Scientist: The target is an AraC family transcriptional regulator from an unclassified Pseudomonas: MDTGNAQSDLPAIRLSAWQLCRAKQLIEAHLDEPLSIAWLARECSLSRCHFSCAFHGSTGVSPHQWLTRARLARARNLLLAGNSVAAVACACGFNDQAHFARVFSRWQGLAPSRWRSAQQLDG

The starting antibody Fv, numbered sequentially along each chain, is: VH: EVQLVESGGGLVQPGGSLRLSCATSGYTVGDYRTHWMRQAPGKGLEWVAGIGIYGVDTSYADSVKGRFTISVDKSKNTLYLQMNSLRAEDTAVYYCARDGNKGRGGFYVGPDVWGQGTLVTVSS VL: DIQMTQSPSSLSASVGDRVTITCRASQDIYHELNWYQQKPGKAPKLLIYYADSLQSGVPSRFSGSGSGTDYTLTISSLQPEDFATYYCQQDDRTPLTFGAGTKVEIK

Folding the sequences together gives this model.
Amino acid sequence: MDTGNAQSDLPAIRLSAWQLCRAKQLIEAHLDEPLSIAWLARECSLSRCHFSCAFHGSTGVSPHQWLTRARLARARNLLLAGNSVAAVACACGFNDQAHFARVFSRWQGLAPSRWRSAQQLDG
Amino acid sequence: EVQLVESGGGLVQPGGSLRLSCATSGYTVGDYRTHWMRQAPGKGLEWVAGIGIYGVDTSYADSVKGRFTISVDKSKNTLYLQMNSLRAEDTAVYYCARDGNKGRGGFYVGPDVWGQGTLVTVSS
Amino acid sequence: DIQMTQSPSSLSASVGDRVTITCRASQDIYHELNWYQQKPGKAPKLLIYYADSLQSGVPSRFSGSGSGTDYTLTISSLQPEDFATYYCQQDDRTPLTFGAGTKVEIK
């Protein structure tokens, strides 16, 4: 019988292999639109709380962080392809260009257009 | 080991100037954002200024704009806060903090390493 | 500027208690919220970043949750070393802003 005390540091709960694969696929397929964590959990046959804990147990990060990393990877590619910052924000699921610019700057260290210029100079 | 060490604090009269230093080691200072934070005695934390990677994109709290200047000397792996026109309300312990803008595997982590702080007292 | 309203300002608790601290932002901060622990005479220590991500080396009894404007830090079973002041801080945009702090004291 689990008492829930001295074993609080036991290995975190994890997604099954199929749940993890499904979650990653759904995230990648929905980068350009709002993505509900509750919806994602239901697609993996889990409650939101269970899914978030298990996703973190399997990947080491929250579903929100995973989604943001994936969106920024697409954003970098689109910026290098010459798209405007406004177009990139929209294509990566940001409804607010200013928010996109702040997130990009925080994660990449430079504002989007300045970051693009720095990549070409390193070229 | 990553370390930040603040220095340059002391007693100064209103209207005076001080320059704080933040000596960094264990990483390249230009690869991370860095902030100056402060805490008045018995009070909470307040953000003062920030500087982005490569030493660009400076920002300041409204209470210090025009009086304080953040800068970096990459050759010395050191950040500075030049404080001019000091006021009594600037009395605080000043911390520098590295902003971990690249987490594990490229994920963002916030201000994860702080210095021990340096005390600035502004009084007549 | 984004105001961070933290509550309570202080609380008394015993070892083993569950402690909950809340933080409300004046507008959406998109999960860009950090939690810090500070002991007297020491620099703040990052506990939680991105609202719900546990910093390396921080015990699993600490957890963060929330979205939009409302965020929570929970300590599931308070330990003697957890008596400290806790701060939330939004990291969405400059100026970066902190809550006023919550002092957790021995009952």

Colleague: All structures and binding changes here are computed predictions, not measurements.

Scientist: With H: and L: marking the binder's heavy and light chains, and target residues unprefixed, is H:R33P/H:V56P harmful or helpful to the complex?

Colleague: Harmful, by prediction, so the start remains the working design. H:R33 rests against R106 despite their like charges, and H:V56 grazes L110 and R114. The variant has no reliable pose to inspect. Proline removes the charge conflict, but it also restricts the backbone, so either mutation could distort its loop.

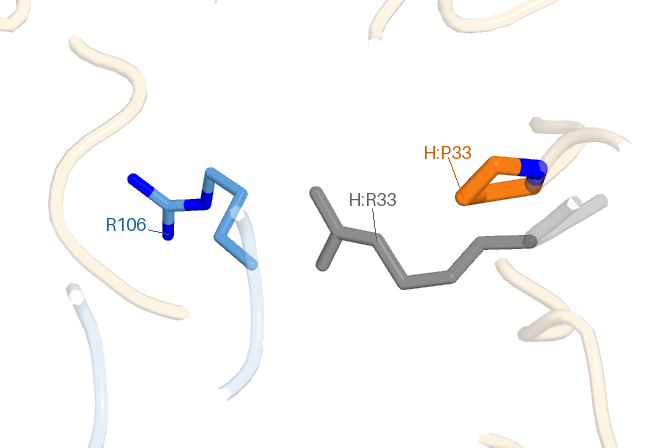
H:R33P beside R106, with the old side chain gray, the new one orange and target residues blue. Dashes in these pictures mark polar contacts in a single prediction; the text follows the consensus of the predictions, so the two can differ.

Scientist: What's the binding verdict on H:I53V/H:G106A/L:D91Y?

Colleague: Unfavorable: weaker predicted binding. Beforehand, H:I53 lies against G109 and L110, H:G106 brushes W107, and L:D91 makes a backbone hydrogen bond to R106. The mutations trim the first side chain and enlarge the other two, but the variant cannot be placed with confidence, so the cause stays open.

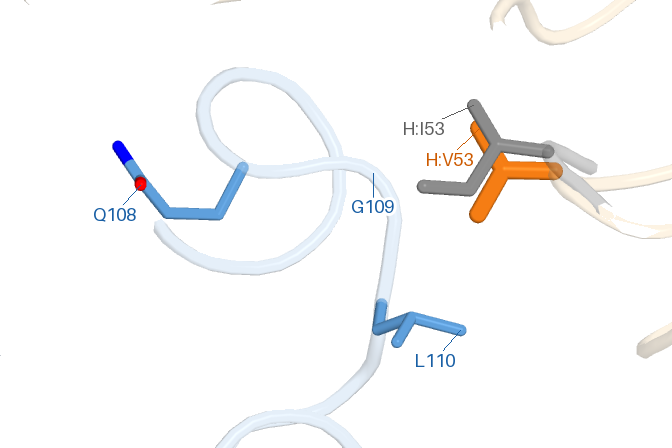
H:I53V overlaid on the earlier pose, near Q108, G109 and L110.

Scientist: Would H:G106I/L:E32D be worth keeping?

Colleague: Not especially; predicted binding barely changes, so neither is kept. H:I106 gains packing against R69, the shorter L:D32 retains the salt bridge to R106 without the packing, and L:Y30 gains a hydrogen bond to D96. Meanwhile, CDR-H2 loses its contacts with L110 and R114. The gains and losses may cancel.

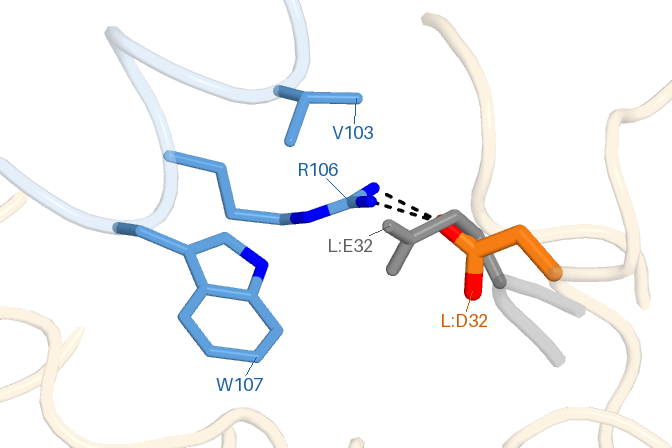
L:E32D with V103, R106 and W107.

Scientist: Is L:H31Y/L:Y50F/L:D91G predicted to strengthen or weaken binding?

Colleague: To strengthen it, and this becomes the working design. L:Y31 packs against and hydrogen-bonds to H64, as histidine did. L:F50 stays against H64 and Q65 but, lacking the hydroxyl, loses the bond to T68. L:G91 preserves the backbone bond to R106. With no new contact, the improvement has no evident structural explanation.

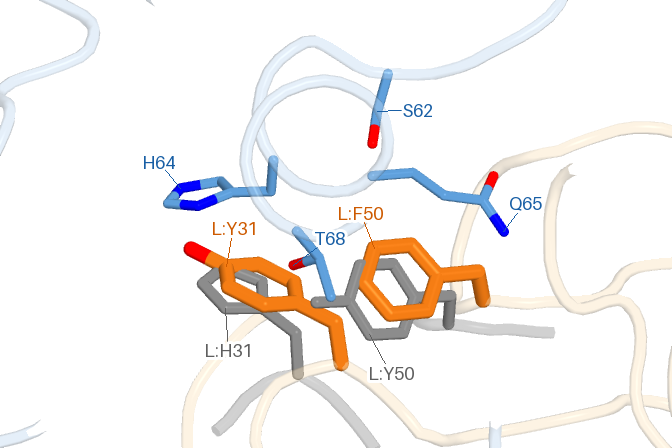
L:Y50F/L:H31Y with S62, H64, Q65 and T68.

Scientist: Is L:E32Q/L:Y49L/L:D52T/L:R93Y going to bind worse?

Colleague: Yes, far worse in the prediction, with no dependable pose. Neutral glutamine cannot make the salt bridge that L:E32 forms with R106, which may matter. But L:R93, which leans on R102, changes too, as do L:Y49 and L:D52, which skim Q65 and S62 respectively. No single mutation can be blamed.

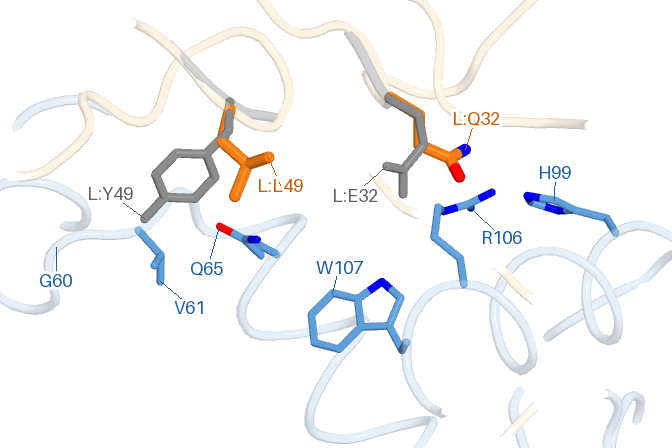
L:E32Q/L:Y49L overlaid on the earlier pose, near Q65, H99, R106 and W107.

Scientist: Should H:G106T/L:Y31F/L:S53Y/L:L54I bind worse than the working design?

Colleague: Yes, it is expected to be much weaker, and its placement is uncertain. Phenylalanine lacks the hydroxyl with which L:Y31 can bond to H64. H:G106, near R69 and W107, and L:S53, near S62 and Q65, make only glancing contact, so larger residues might crowd those spots. L:L54 has no lasting contact to lose.

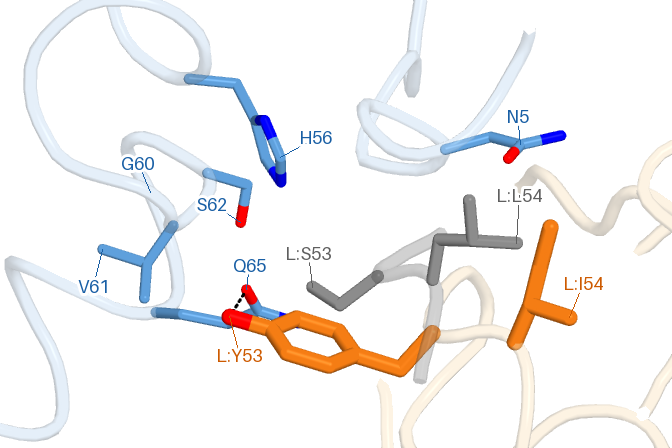
L:S53Y/L:L54I with H56, V61, S62 and Q65.

Scientist: Does H:Y108N/L:Y31F/L:F50Y help or harm the complex?

Colleague: It is predicted to harm it greatly, leaving no trustworthy pose. H:Y108 lies against R106 and W107 and makes a backbone bond to Q65; a small, polar asparagine would probably lose much of that packing. The light-chain mutations also remove one hydroxyl and restore another around H64, so the effects cannot be separated.

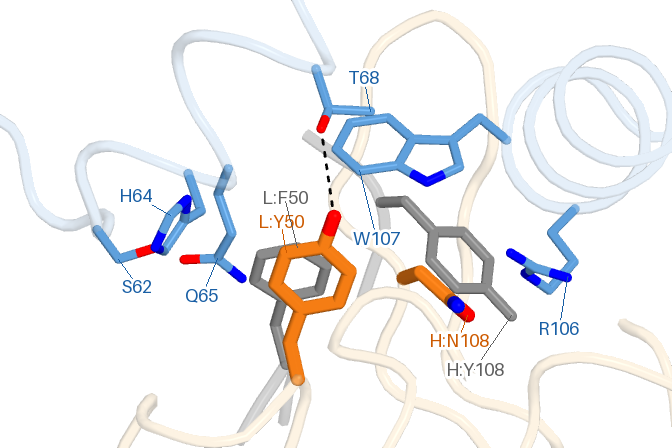
L:F50Y/H:Y108N with H64, Q65, T68, R106 and W107.

Scientist: What's the verdict on L:E32R/L:Y49H/L:G91V?

Colleague: Unfavorable: far weaker predicted binding. Arginine puts a positive charge where L:E32 pairs with R106, so repulsion is plausible, though no reliable pose confirms it. Branched valine might also disturb the backbone bond from L:G91 to R106. The framework residue L:Y49 only brushes Q65.

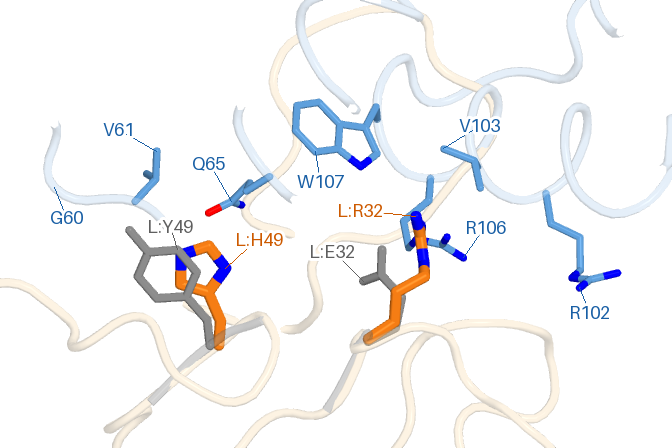
L:E32R/L:Y49H overlaid on the earlier pose, near Q65, R102, R106 and W107.

Scientist: If H:N101I/H:G105V/H:G106S were adopted, would it be worth keeping?

Colleague: No, modelled binding declines. In CDR-H3, the backbone bond from H:G105 to R69 dwindles to a slight touch with valine, and H:I101 loses asparagine's faint contact with W107. H:S106 grazes R69 and W107 as glycine did. Perhaps H:G105 permits a backbone shape that valine resists.

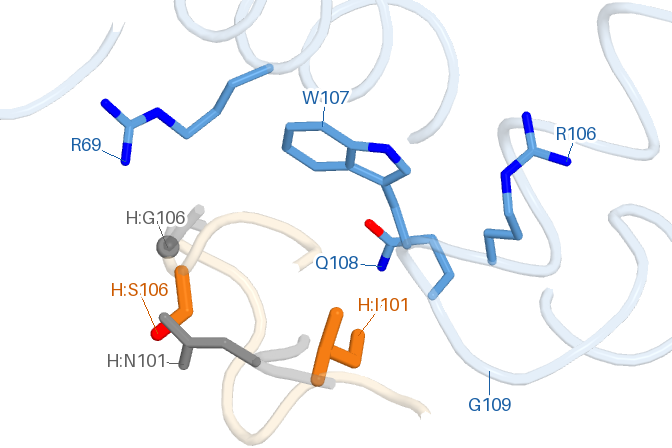
H:N101I/H:G106S with R69, R106, W107 and Q108.

Scientist: In deciding what to keep, should we expect H:R104G/H:F107M to bind worse?

Colleague: Yes, it is predicted to fall below the working design. The ring of H:F107 spans V61, Q65, W66, R69 and W107, whereas methionine reaches only V61 and Q65. H:G104 brushes W107 and Q108, where arginine had no stable contact. L:F50 gains packing with W107 and L:D52 a hydrogen bond to S62, apparently too little to compensate.

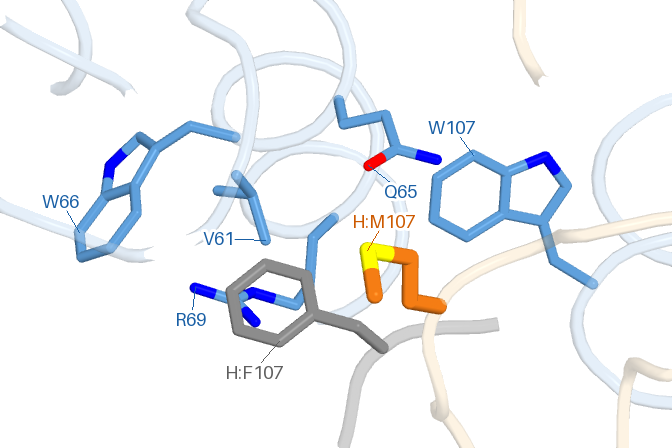
H:F107M with V61, Q65, W66, R69 and W107.

Scientist: Is H:V56D/H:D57N/H:Y108F going to bind worse?

Colleague: Yes, the predicted drop is large, and no pose is convincing. Neutralizing H:D57 gives up its salt bridge to R114, while H:V56D puts a charge beside L110 and R114. H:Y108F keeps the ring that meets R106 and W107 but drops its hydroxyl. Any of these could contribute.

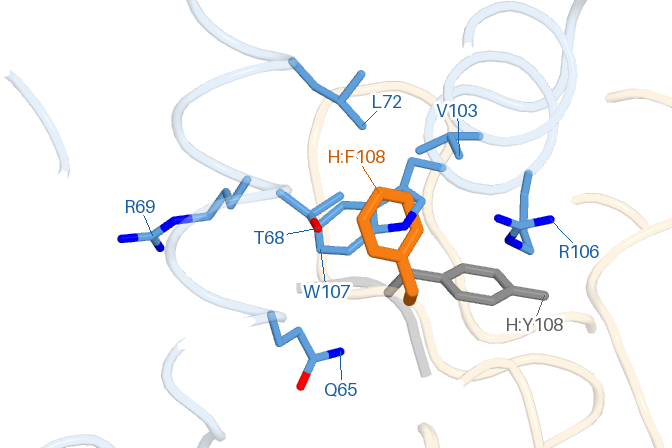
H:Y108F overlaid on the earlier pose, near Q65, T68, R106 and W107.

Scientist: Does H:I53V/H:F107M/L:E32Y/L:G91D strengthen or weaken binding?

Colleague: It is predicted to strengthen it, and all four mutations enter the working design. L:Y32 trades the salt bridge for packing against both V103 and R106 and a hydrogen bond to W107. Tyrosine suits such a patch, offering a ring for nonpolar surfaces and a polar tip. L:Y30 also gains a hydrogen bond to N95.

L:D91 keeps the backbone bond to R106, while H:V53 now packs only against G109 and H:M107 only against V61. Both heavy-chain mutations appeared in losing rounds, so a combination's failure need not condemn its parts. L:Y32 may drive this gain, but it is not tested alone.

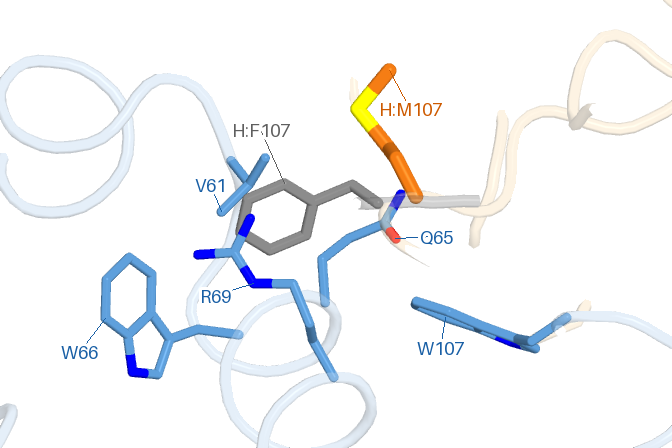
H:F107M shown against V61, Q65, W66, R69 and W107.

Scientist: Is H:G106I/L:Y31H harmful or helpful?

Colleague: Helpful in the prediction, and both carry forward. H:I106 makes a backbone hydrogen bond to R69, which glycine only grazed, perhaps because isoleucine steadies the loop. L:Y31 by now only packs against H64, and histidine does the same. H:G106I was also in the earlier neutral round, so its value may depend on the accompanying residues.

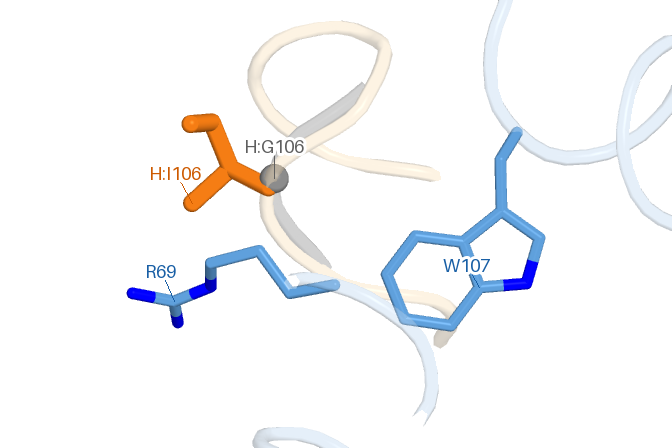
H:G106I with R69 and W107.

Scientist: What's the binding verdict on L:F50Y/L:D91P/L:D92I?

Colleague: Unfavorable: much weaker computed binding, without a credible pose. In the working design, L:D91 and L:D92 make backbone bonds to R106, and L:D92 holds R102 through both a backbone bond and a salt bridge. Isoleucine removes that charge, and proline may reshape CDR-L3. The hydroxyl added at L:F50, beside H64 and Q65, could also play a part.

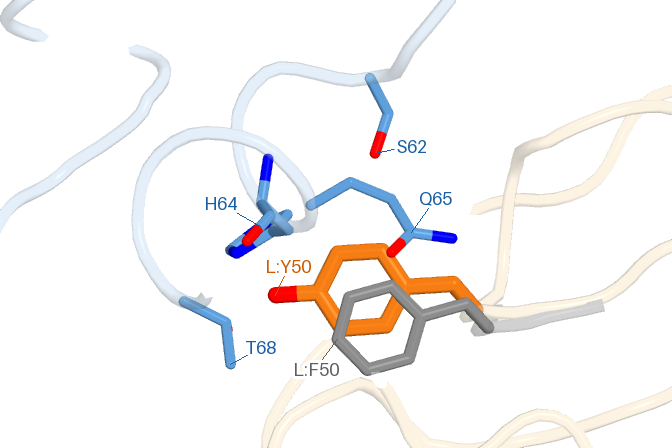
L:F50Y overlaid on the earlier pose, near S62, H64, Q65 and T68.

Scientist: Would L:F50Y/L:S53D/L:D91N be worth adopting?

Colleague: No, predicted binding falls sharply, and the contacts do not explain why. L:Y50 regains the hydrogen bond to T68, L:D53 turns a light touch on Q65 into a hydrogen bond, and L:N91 retains the backbone bond to R106. R106 even gains a salt bridge with L:D92 and escapes the nearby positive charge of H:R33. Extra polar contacts do not guarantee a better design.

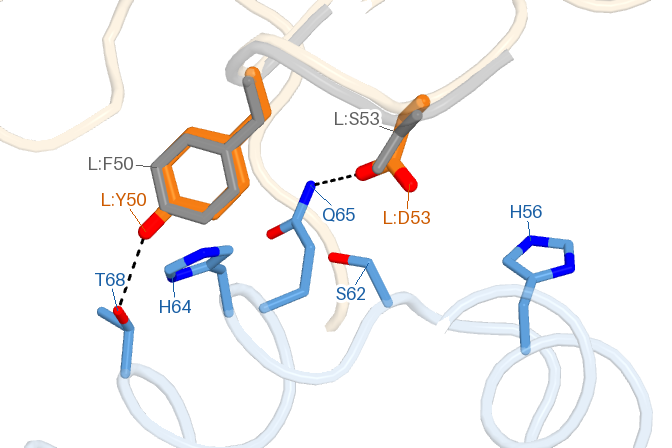
L:F50Y/L:S53D with S62, H64, Q65 and T68.

Scientist: Should H:Y54N/H:I106G/L:Y32E bind worse than the working design?

Colleague: Yes, far worse as modelled. H:N54 loses tyrosine's packing against L110, and H:G106 loses the backbone bond to R69. L:E32 recovers the R106 salt bridge but gives up the ring's packing and the bond to W107. The bonds from H:G105 to W107 and L:Y30 to N95 also disappear. Charge pairing seems unable to make up for all that.

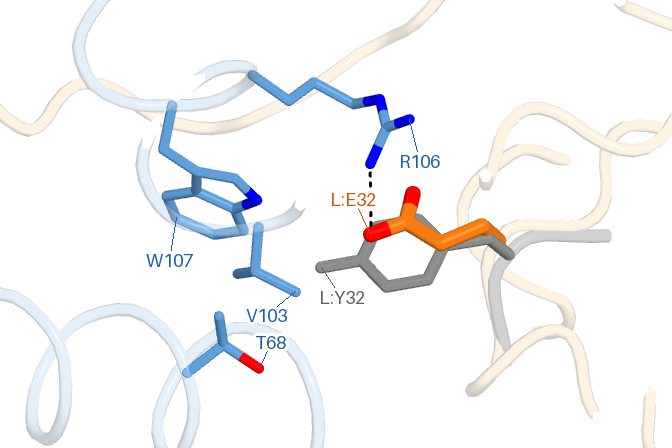
L:Y32E with T68, V103, R106 and W107.

Scientist: Is H:Y108L/L:Y30P going to bind worse?

Colleague: Yes, it is predicted to be far weaker. H:L108 keeps tyrosine's contacts with Q65, R106 and W107, but L:P30 loses the bond to N95 and scarcely reaches H99. Elsewhere, H:I106 loses its bond to R69, and R106 loses the L:Y32 packing and L:D91 bond while gaining H:R33 packing and an H:D99 salt bridge. That suggests a shift across the interface, which either mutation could cause.

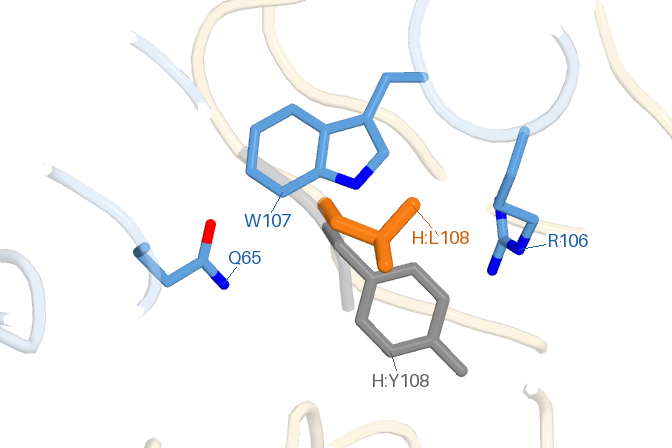
H:Y108L with Q65, R106 and W107.

Scientist: Which design is best overall?

Colleague: The working design from the H:G106I/L:Y31H round. It differs from the start by H:I53V/H:G106I/H:F107M/L:E32Y/L:Y50F, since L:H31 and L:D91 have reverted. Its predicted binding is far better than the start's, with moderate confidence in the interface.

Its sequence is: VH: EVQLVESGGGLVQPGGSLRLSCATSGYTVGDYRTHWMRQAPGKGLEWVAGIGVYGVDTSYADSVKGRFTISVDKSKNTLYLQMNSLRAEDTAVYYCARDGNKGRGIMYVGPDVWGQGTLVTVSS VL: DIQMTQSPSSLSASVGDRVTITCRASQDIYHYLNWYQQKPGKAPKLLIYFADSLQSGVPSRFSGSGSGTDYTLTISSLQPEDFATYYCQQDDRTPLTFGAGTKVEIK

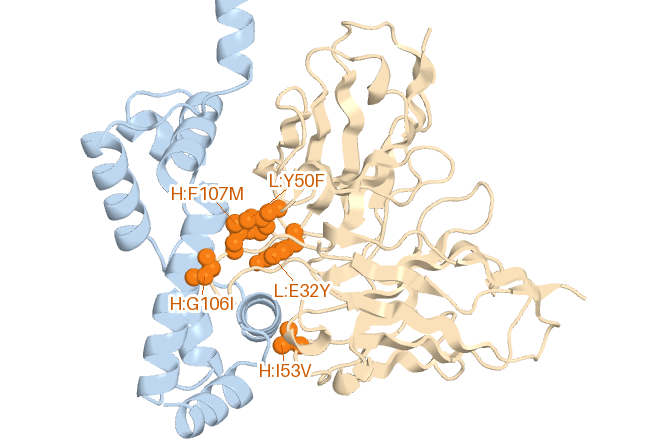
The final complex, with the target pale blue, the binder pale orange and side chains that differ from the start as orange spheres.

Scientist: So what does this target want from a binder?

Colleague: The predictions favor covering the helical stretch from R102 to W107 with aromatic rings and backbone bonds. That means tyrosines at L:32 and H:108, an acid at L:92 facing R102, and a CDR-L3 backbone free to bond with R106, with aspartate or glycine at L:91.

Around V61 to R69, they favor phenylalanine at L:50, histidine or tyrosine at L:31, and a hydrophobic side chain at H:107, alongside H:G105 and H:I106, which make backbone bonds. At the edges, they favor keeping L:Y30 against N95 and H99, and H:Y54 against L110.

They disfavor combinations that put proline into contacting loops, a positive charge at L:32, or other residues in place of H:Y108. Every round changes several residues together, so each preference is an inference that may depend on the rest of the design.